# Fitting a minibinder to a streptococcal DUF4176 protein

Our starting design was a minibinder of 90 residues that laid two helices and a loop against its target, a DUF4176 domain-containing protein from Streptococcus. All the structures were computed, and each verdict came from a prediction of the interface, with no affinity ever measured.

The target sequence: MKQQLPIGSVVMVKGSSQPLMIVSQFPVTTLDGQTGYFDFGAVILPSGLTGKELIFFNKEDIERLVFVGYVDVTFQDLLQRYDELIADIPYPRLTVPERAGAADEA

The starting binder sequence: SLLKEAPRQSMLSALDVFAKTATGEELKEIEFIRKVLNDPNPSDETVERAVEAMRRLAKSAAPVDDPDLREQMGEVMARQLLRAIKLAKQ

Modelled complex:
Amino acid sequence: MKQQLPIGSVVMVKGSSQPLMIVSQFPVTTLDGQTGYFDFGAVILPSGLTGKELIFFNKEDIERLVFVGYVDVTFQDLLQRYDELIADIPYPRLTVPERAGAADEA
Amino acid sequence: SLLKEAPRQSMLSALDVFAKTATGEELKEIEFIRKVLNDPNPSDETVERAVEAMRRLAKSAAPVDDPDLREQMGEVMARQLLRAIKLAKQ
């Protein structure tokens, strides 16, 4: 079963003390020459999008849910479409390297 | 004011979404919470009951499979409801 959070949700991801606000659902991006998708794209609070790239992560990277964003009928409609769309996405799901404690520590 | 109105409207919007898939008992809880959100001065006991009802509803309606995230959805939505109610009383 999928992890879906509404746009505007704020989370803490593993290995980071900065809160992130989700602004993108199932973003497709290219990382090291490989095109794929993540569950979420986000910006760092409080500044938000300042011309820097989005931070991408997946549900398993979330350590803490801080705020539930805007829940409305468009979010509900999106969830219904996204379950089918994920099944048909022609790109692999990318993952964040396990760098929360491991990469920095090692 | 907009500061007081936006949090209340956000909670009402979420309740509208929850209502679309709610059981009859859940619909009763949703109506109760709506009444509390529209009450300018609910009692502390009434607020506590509404917050606990939101915790259950948000956990049940959470569009996530991870059990820990479902639990957090309930807790966070309950806390946001409490905040919205407190702001409306100011």

Let us walk around the complex. The binder's fourth helix ran along a target strand and the loop beyond it. Its Met73, Val76 and Met77 together covered the hydrophobic stretch from target Leu65 to Val68, while its Leu69 met target Ile62. Two binder glutamines hydrogen-bonded to the target backbone, Gln72 at Leu65 and Gln80 at Val68. Binder Arg79 sat near another positive charge, target Arg64.

The first helix brought Ser13, Ala14 and Val17 around target Val71, with Lys20 resting against target Gln76. In the binder's loop, Pro63 leaned on target Phe75 and Leu79, while Val64 and Asp65 met the target's N-terminus.

Each variant was built on the best design up to that point, which we will call the incumbent, and judged against it.

## 1. A14Q

We begin in the first helix with A14Q, which was predicted to be deleterious. Binder Ala14 had rested against target Val71, and glutamine did the same, so the contacts alone did not explain the loss. Perhaps a long, polar side chain was a poor neighbour for the valine, since its amide found no hydrogen bond on the target. The starting design remained the incumbent.

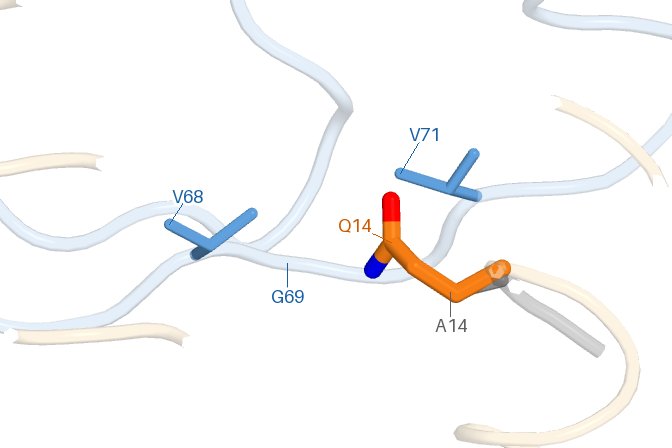
A14Q is shown beside target Val68, Gly69 and Val71, with the old side chain in gray, the new one in orange and the target's residues in blue. Dashes in these pictures mark polar contacts in a single prediction; the text goes by what most predictions agree on, which may be fewer bonds.

## 2. A14M+K20N

The pair A14M+K20N, also in the first helix, was predicted to be neutral. Methionine kept the contact with target Val71, and asparagine formed a hydrogen bond to target Gln76, where lysine had simply lain against it. Either both mutations mattered little or their effects cancelled. Notice that a new hydrogen bond did not guarantee a better design; neither mutation was kept.

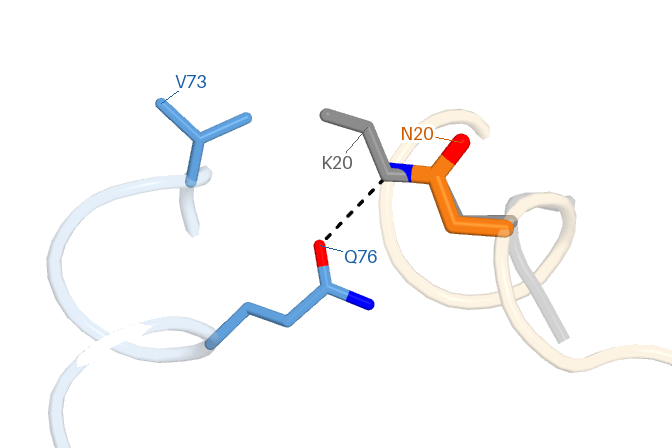
The binder's K20N mutation appears with target Val73 and Gln76.

## 3. Q72Y+V76T

Over in the fourth helix, Q72Y+V76T was predicted to be strongly deleterious. Binder Gln72 had bonded to the backbone of target Leu65, and Val76 had nestled among target Leu65, Val66, Phe67 and Val68. The variant could not be placed reliably on the target, leaving us no new contacts to inspect.

Tyrosine replaced an amide with a bulky ring, and threonine brought a hydroxyl to a hydrophobic position. Either could have done the damage, and both were discarded.

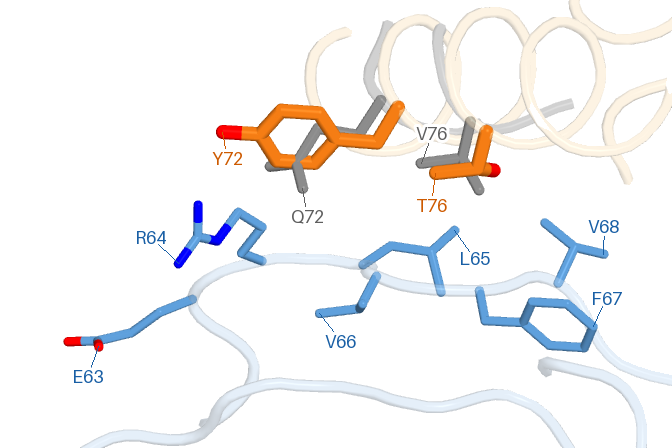
Q72Y+V76T is drawn with the target stretch from Glu63 to Val68.

## 4. Q80A

For Q80A, further along that helix, the prediction was severely deleterious. Binder Gln80 had done two jobs, lying against target Phe67 and hydrogen-bonding to the backbone of target Val68. With alanine there, no trustworthy arrangement of the complex emerged.

Because this mutation came alone, we can assign the loss to it. A methyl group offered neither the reach nor the bonding ability of glutamine, which suggested that Gln80 was an anchor. It stayed.

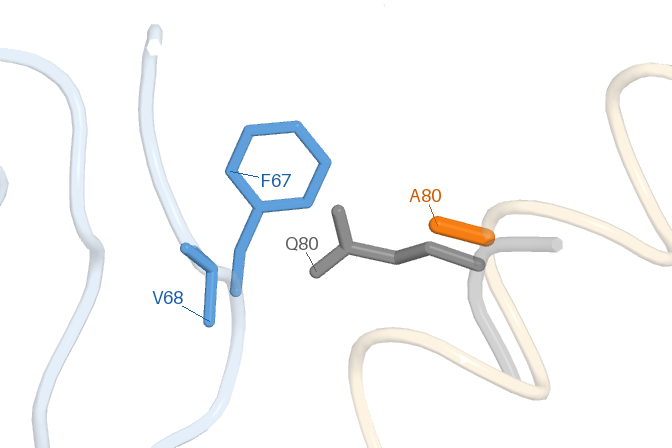
This view shows Q80A alongside target Phe67 and Val68.

## 5. K20L

Back in the first helix, K20L was predicted to be beneficial. Lysine had lain against target Gln76, whereas leucine only grazed it, so added contact was not the explanation. Leucine, a good helix former, may have steadied the helix, or a less polar side chain may have suited this edge of the interface. The variant became the incumbent, and Leu20 was carried forward.

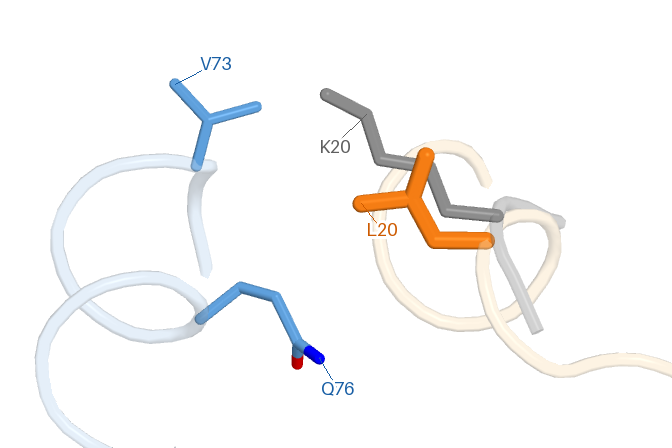
K20L is seen near target Val73 and Gln76.

## 6. M73F

A beneficial effect was predicted for M73F, in the fourth helix. Methionine had touched target Leu65 and Val68, and phenylalanine kept those same partners. A plausible reading is that the broad, rigid ring filled this hydrophobic patch more completely, with less flexibility to give up on binding. Phe73 joined Leu20 in the incumbent.

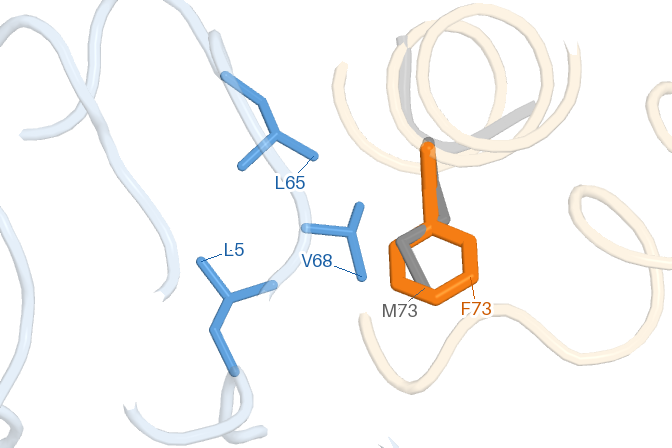
M73F is shown among target Leu5, Leu65 and Val68.

## 7. D65S+V76I

Combining a loop mutation with one in the fourth helix, D65S+V76I was predicted to be deleterious. In the incumbent, binder Asp65 touched target Met1 and Gln3 and hydrogen-bonded to the latter. Serine bonded to Gln3 through both side chain and backbone, but let go of Met1.

Meanwhile, binder Ile76 retained target Val66, Phe67 and Val68 while losing Leu65, and binder Leu69 settled against target Ile62. The lost hydrophobic contacts may have outweighed these gains, although we cannot divide the blame between the mutations. Neither was adopted.

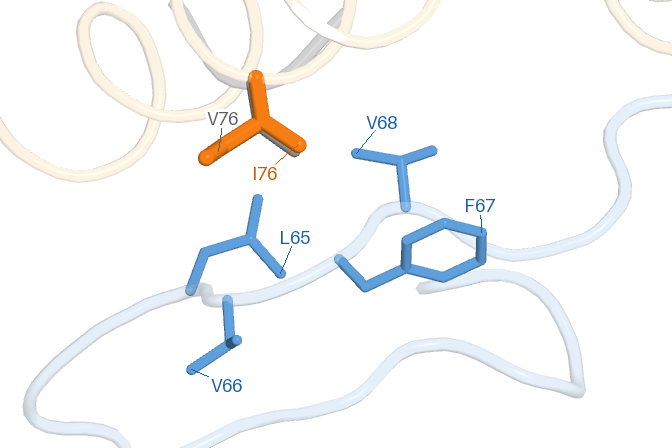
V76I appears with target Leu65, Val66, Phe67 and Val68.

## 8. P63L+V64T

Two neighbouring loop mutations, P63L+V64T, were predicted to be highly deleterious. Binder Pro63 had shared a backbone-to-backbone hydrogen bond with target Gln4 while resting on target Phe75 and Leu79. Leucine retained only Leu79. Binder Val64 had reached target Gln3 and Leu5, and threonine retained only Gln3.

Proline's ring may have held the loop in a shape that fitted, and valine was probably a better partner for Leu5 than the more polar threonine. The incumbent kept its loop.

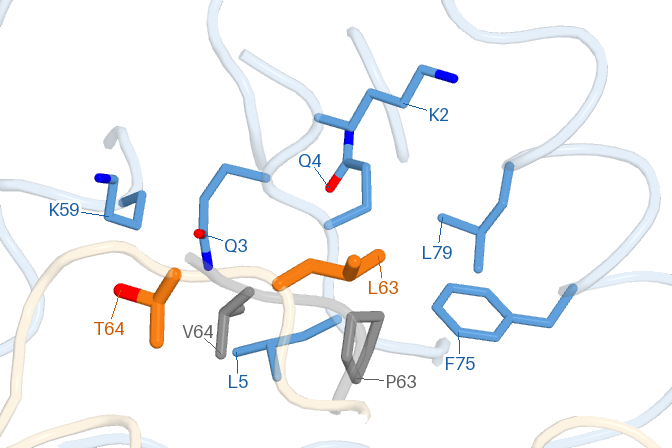
P63L+V64T is drawn with target residues including Gln3, Gln4, Leu5, Phe75 and Leu79.

## 9. P7R

Near the binder's N-terminus, P7R came out neutral in the prediction. Neither proline nor arginine made lasting contact with the target from this position in the first helix. That probably explains why so large a change in shape and charge counted for so little. The mutation was not retained.

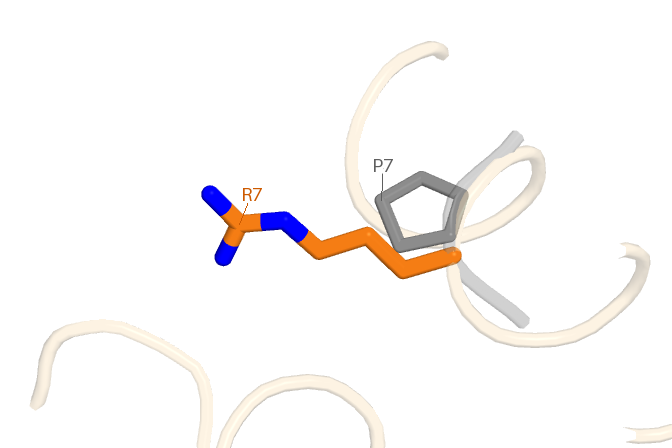
P7R is shown with no target residue near enough to be drawn.

## 10. Q72R

Returning to the fourth helix, we have Q72R, which was predicted to be strongly deleterious. Arginine preserved the hydrogen bond to the backbone of target Leu65 and even lay against that residue. However, it also brought a positive charge close to target Arg64.

Repulsion was the likely cost, a reminder to check the neighbours of a side chain as well as its bonding partner. The incumbent held on to its uncharged Gln72.

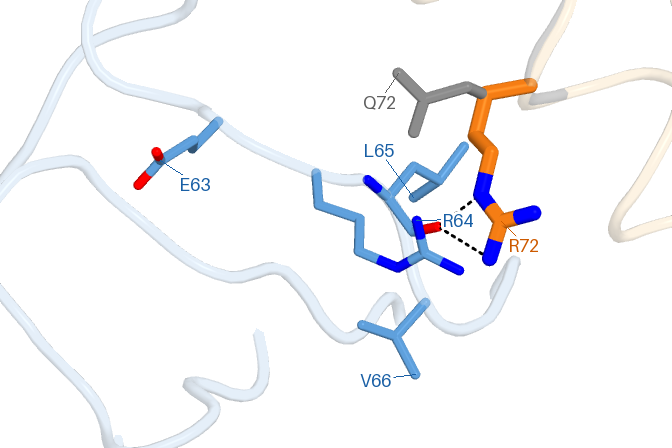
Q72R is seen beside target Glu63, Arg64, Leu65 and Val66.

## 11. P63L+R79Y

A large deleterious effect was predicted for P63L+R79Y, which altered both the loop and the fourth helix. This time binder Leu63 kept the backbone bond to target Gln4 and the contacts with target Phe75 and Leu79. Binder Arg79, which in the incumbent bonded to the backbone of target Val66, gave way to a tyrosine with no persistent partner. Binder Leu69 gained contact with target Ile62.

The missing hydrogen bond could have mattered, as could a loop loosened by losing its proline. The pair did not separate those possibilities, and it was dropped.

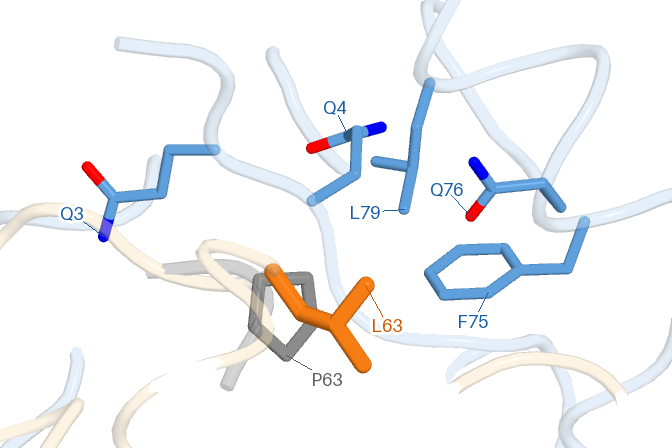
P63L appears with target Gln3, Gln4, Phe75, Gln76 and Leu79.

## 12. L69A+M77F

L69A+M77F shrank one side chain of the fourth helix and enlarged another, and was predicted to be severely deleterious. Binder Leu69 had only brushed target Lys59 and Ile62, and alanine lost even that. Phe77 met target Val68, as methionine had, while over in the loop binder Val64 lost target Leu5.

That indirect loss suggested a shift in how the binder sat, perhaps from a gap left by alanine or crowding by the ring. The incumbent was unchanged.

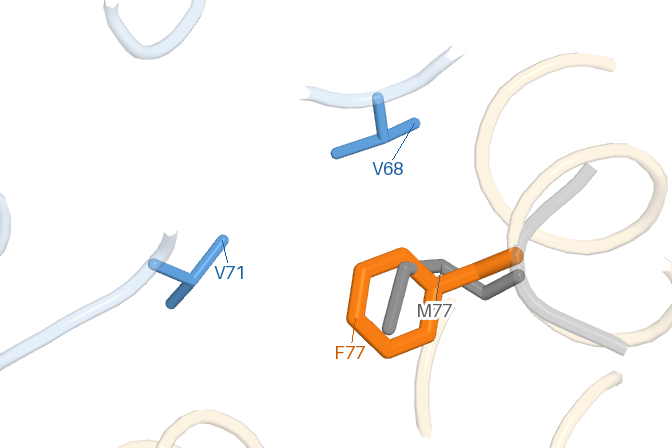
M77F is shown next to target Val68 and Val71.

## 13. L20Y

At the edge of the interface, L20Y was predicted to be neutral. Tyrosine made fuller contact with target Gln76 than leucine had, and binder Leu69 closed onto target Ile62, yet the design did not advance. Binder position 20 appeared to accept an aromatic ring about as readily as leucine, with little reward for touching Gln76. Leu20 stayed in place.

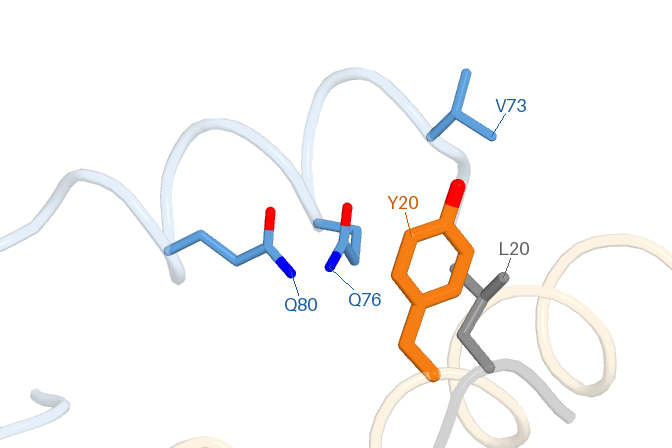
L20Y is drawn with the target's Val73, Gln76 and Gln80.

## 14. L20F+Q72K

With a mutation in each contacting helix, L20F+Q72K was predicted to be highly deleterious. Phenylalanine lay against target Gln76, much as tyrosine had. Lysine lost the hydrogen bond that binder Gln72 had made to the backbone of target Leu65, and scarcely reached that residue.

Given the neutral L20Y and the damaging Q72R, lysine was the likelier culprit, although it was never tested alone. Neither mutation went forward.

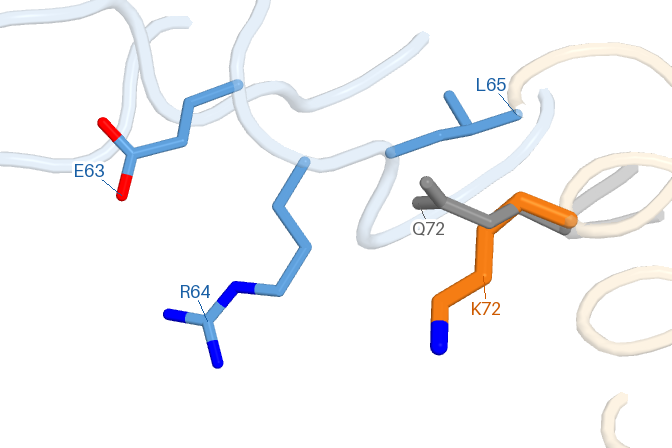
Q72K appears alongside target Glu63, Arg64 and Leu65.

## 15. P63A+F73V

Trimming side chains in the loop and fourth helix with P63A+F73V was predicted to be strongly deleterious. Binder Ala63 preserved the backbone bond to target Gln4 and the contact with target Leu79, but no longer reached target Phe75. Binder Val73 kept target Leu65 and lost Val68.

Both mutations thus gave up a hydrophobic partner, and either or both may have caused the decline. Pro63 and Phe73 remained.

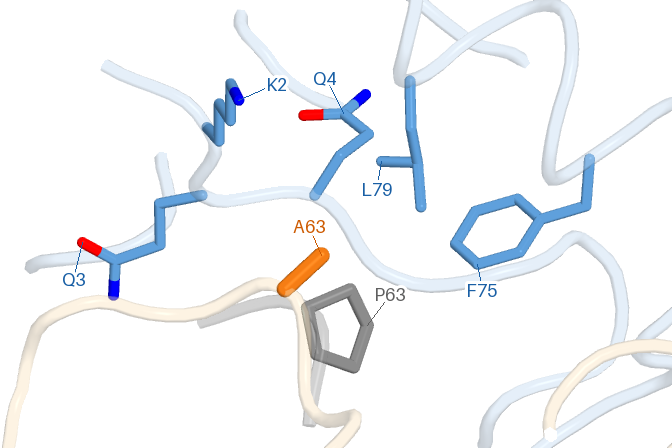
P63A is seen with target Lys2, Gln3, Gln4, Phe75 and Leu79.

## 16. L2F+D65N

L2F+D65N, in the first helix and the loop, was predicted to be beneficial. Binder position 2 had no sustained contact with the target before or after. Asn65 still lay against target Met1 and Gln3, but its hydrogen bond to Gln3 now came from the binder's backbone. Binder Leu69 also gained contact with target Ile62, though that had happened in unsuccessful variants too.

An uncharged amide may have suited this spot better than aspartate, but an indirect contribution from binder Phe2 could not be excluded. Both mutations entered the incumbent.

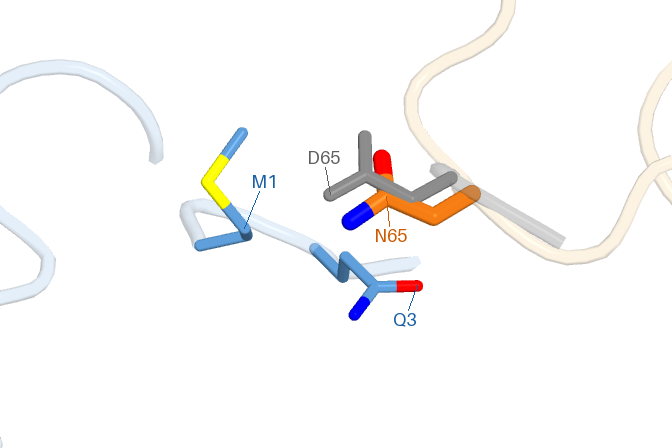
D65N is shown with target Met1 and Gln3.

## The resulting design

The best design overall carried L2F+K20L+D65N+M73F. Together, these mutations were predicted to be strongly beneficial relative to the start, and the interface was modelled with confidence.

Its sequence: SFLKEAPRQSMLSALDVFALTATGEELKEIEFIRKVLNDPNPSDETVERAVEAMRRLAKSAAPVNDPDLREQFGEVMARQLLRAIKLAKQ

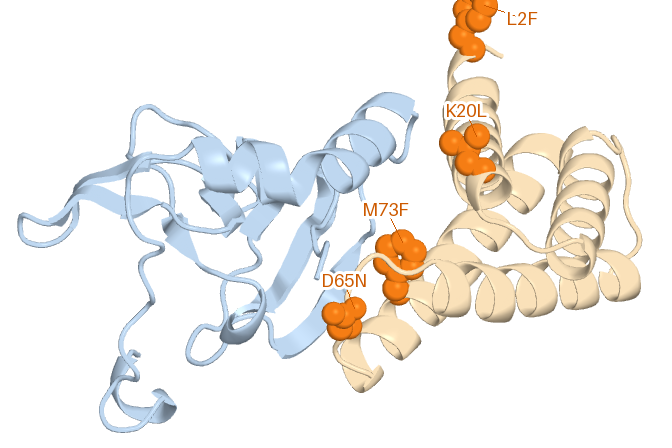
The whole final complex is shown with the target in pale blue, the binder in pale orange and the side chains that differ from the start as orange spheres.

## What this target wants from a binder

So what should we take away? Along target Leu65 to Val68, the predictions favored a hydrophobic helix face flanked by backbone hydrogen bonds. Binder Phe73, Val76 and Met77 supplied the face, with the aromatic ring preferred over methionine at position 73. Gln72 and Gln80 supplied the bonds through long, uncharged amide side chains.

In the binder's loop, the favored combination was Pro63 against target Phe75 and Leu79, hydrophobic Val64 against target Leu5, and polar Asn65 beside target Gln3, though asparagine was only tried together with Phe2. In the first helix, small Ala14 sufficed beside target Val71, and leucine or tyrosine served at position 20. Binder Ser13 and Val17 also made contact but were never varied.

The predictions argued most directly against arginine at binder position 72, near target Arg64, against shortening binder Gln80 to alanine, and against glutamine at position 14. Every variant that replaced binder Pro63 or Val76 also fared worse, although always with a second mutation present. Above all, they favored preserving the bonds to the target's backbone while filling the hydrophobic patch between them.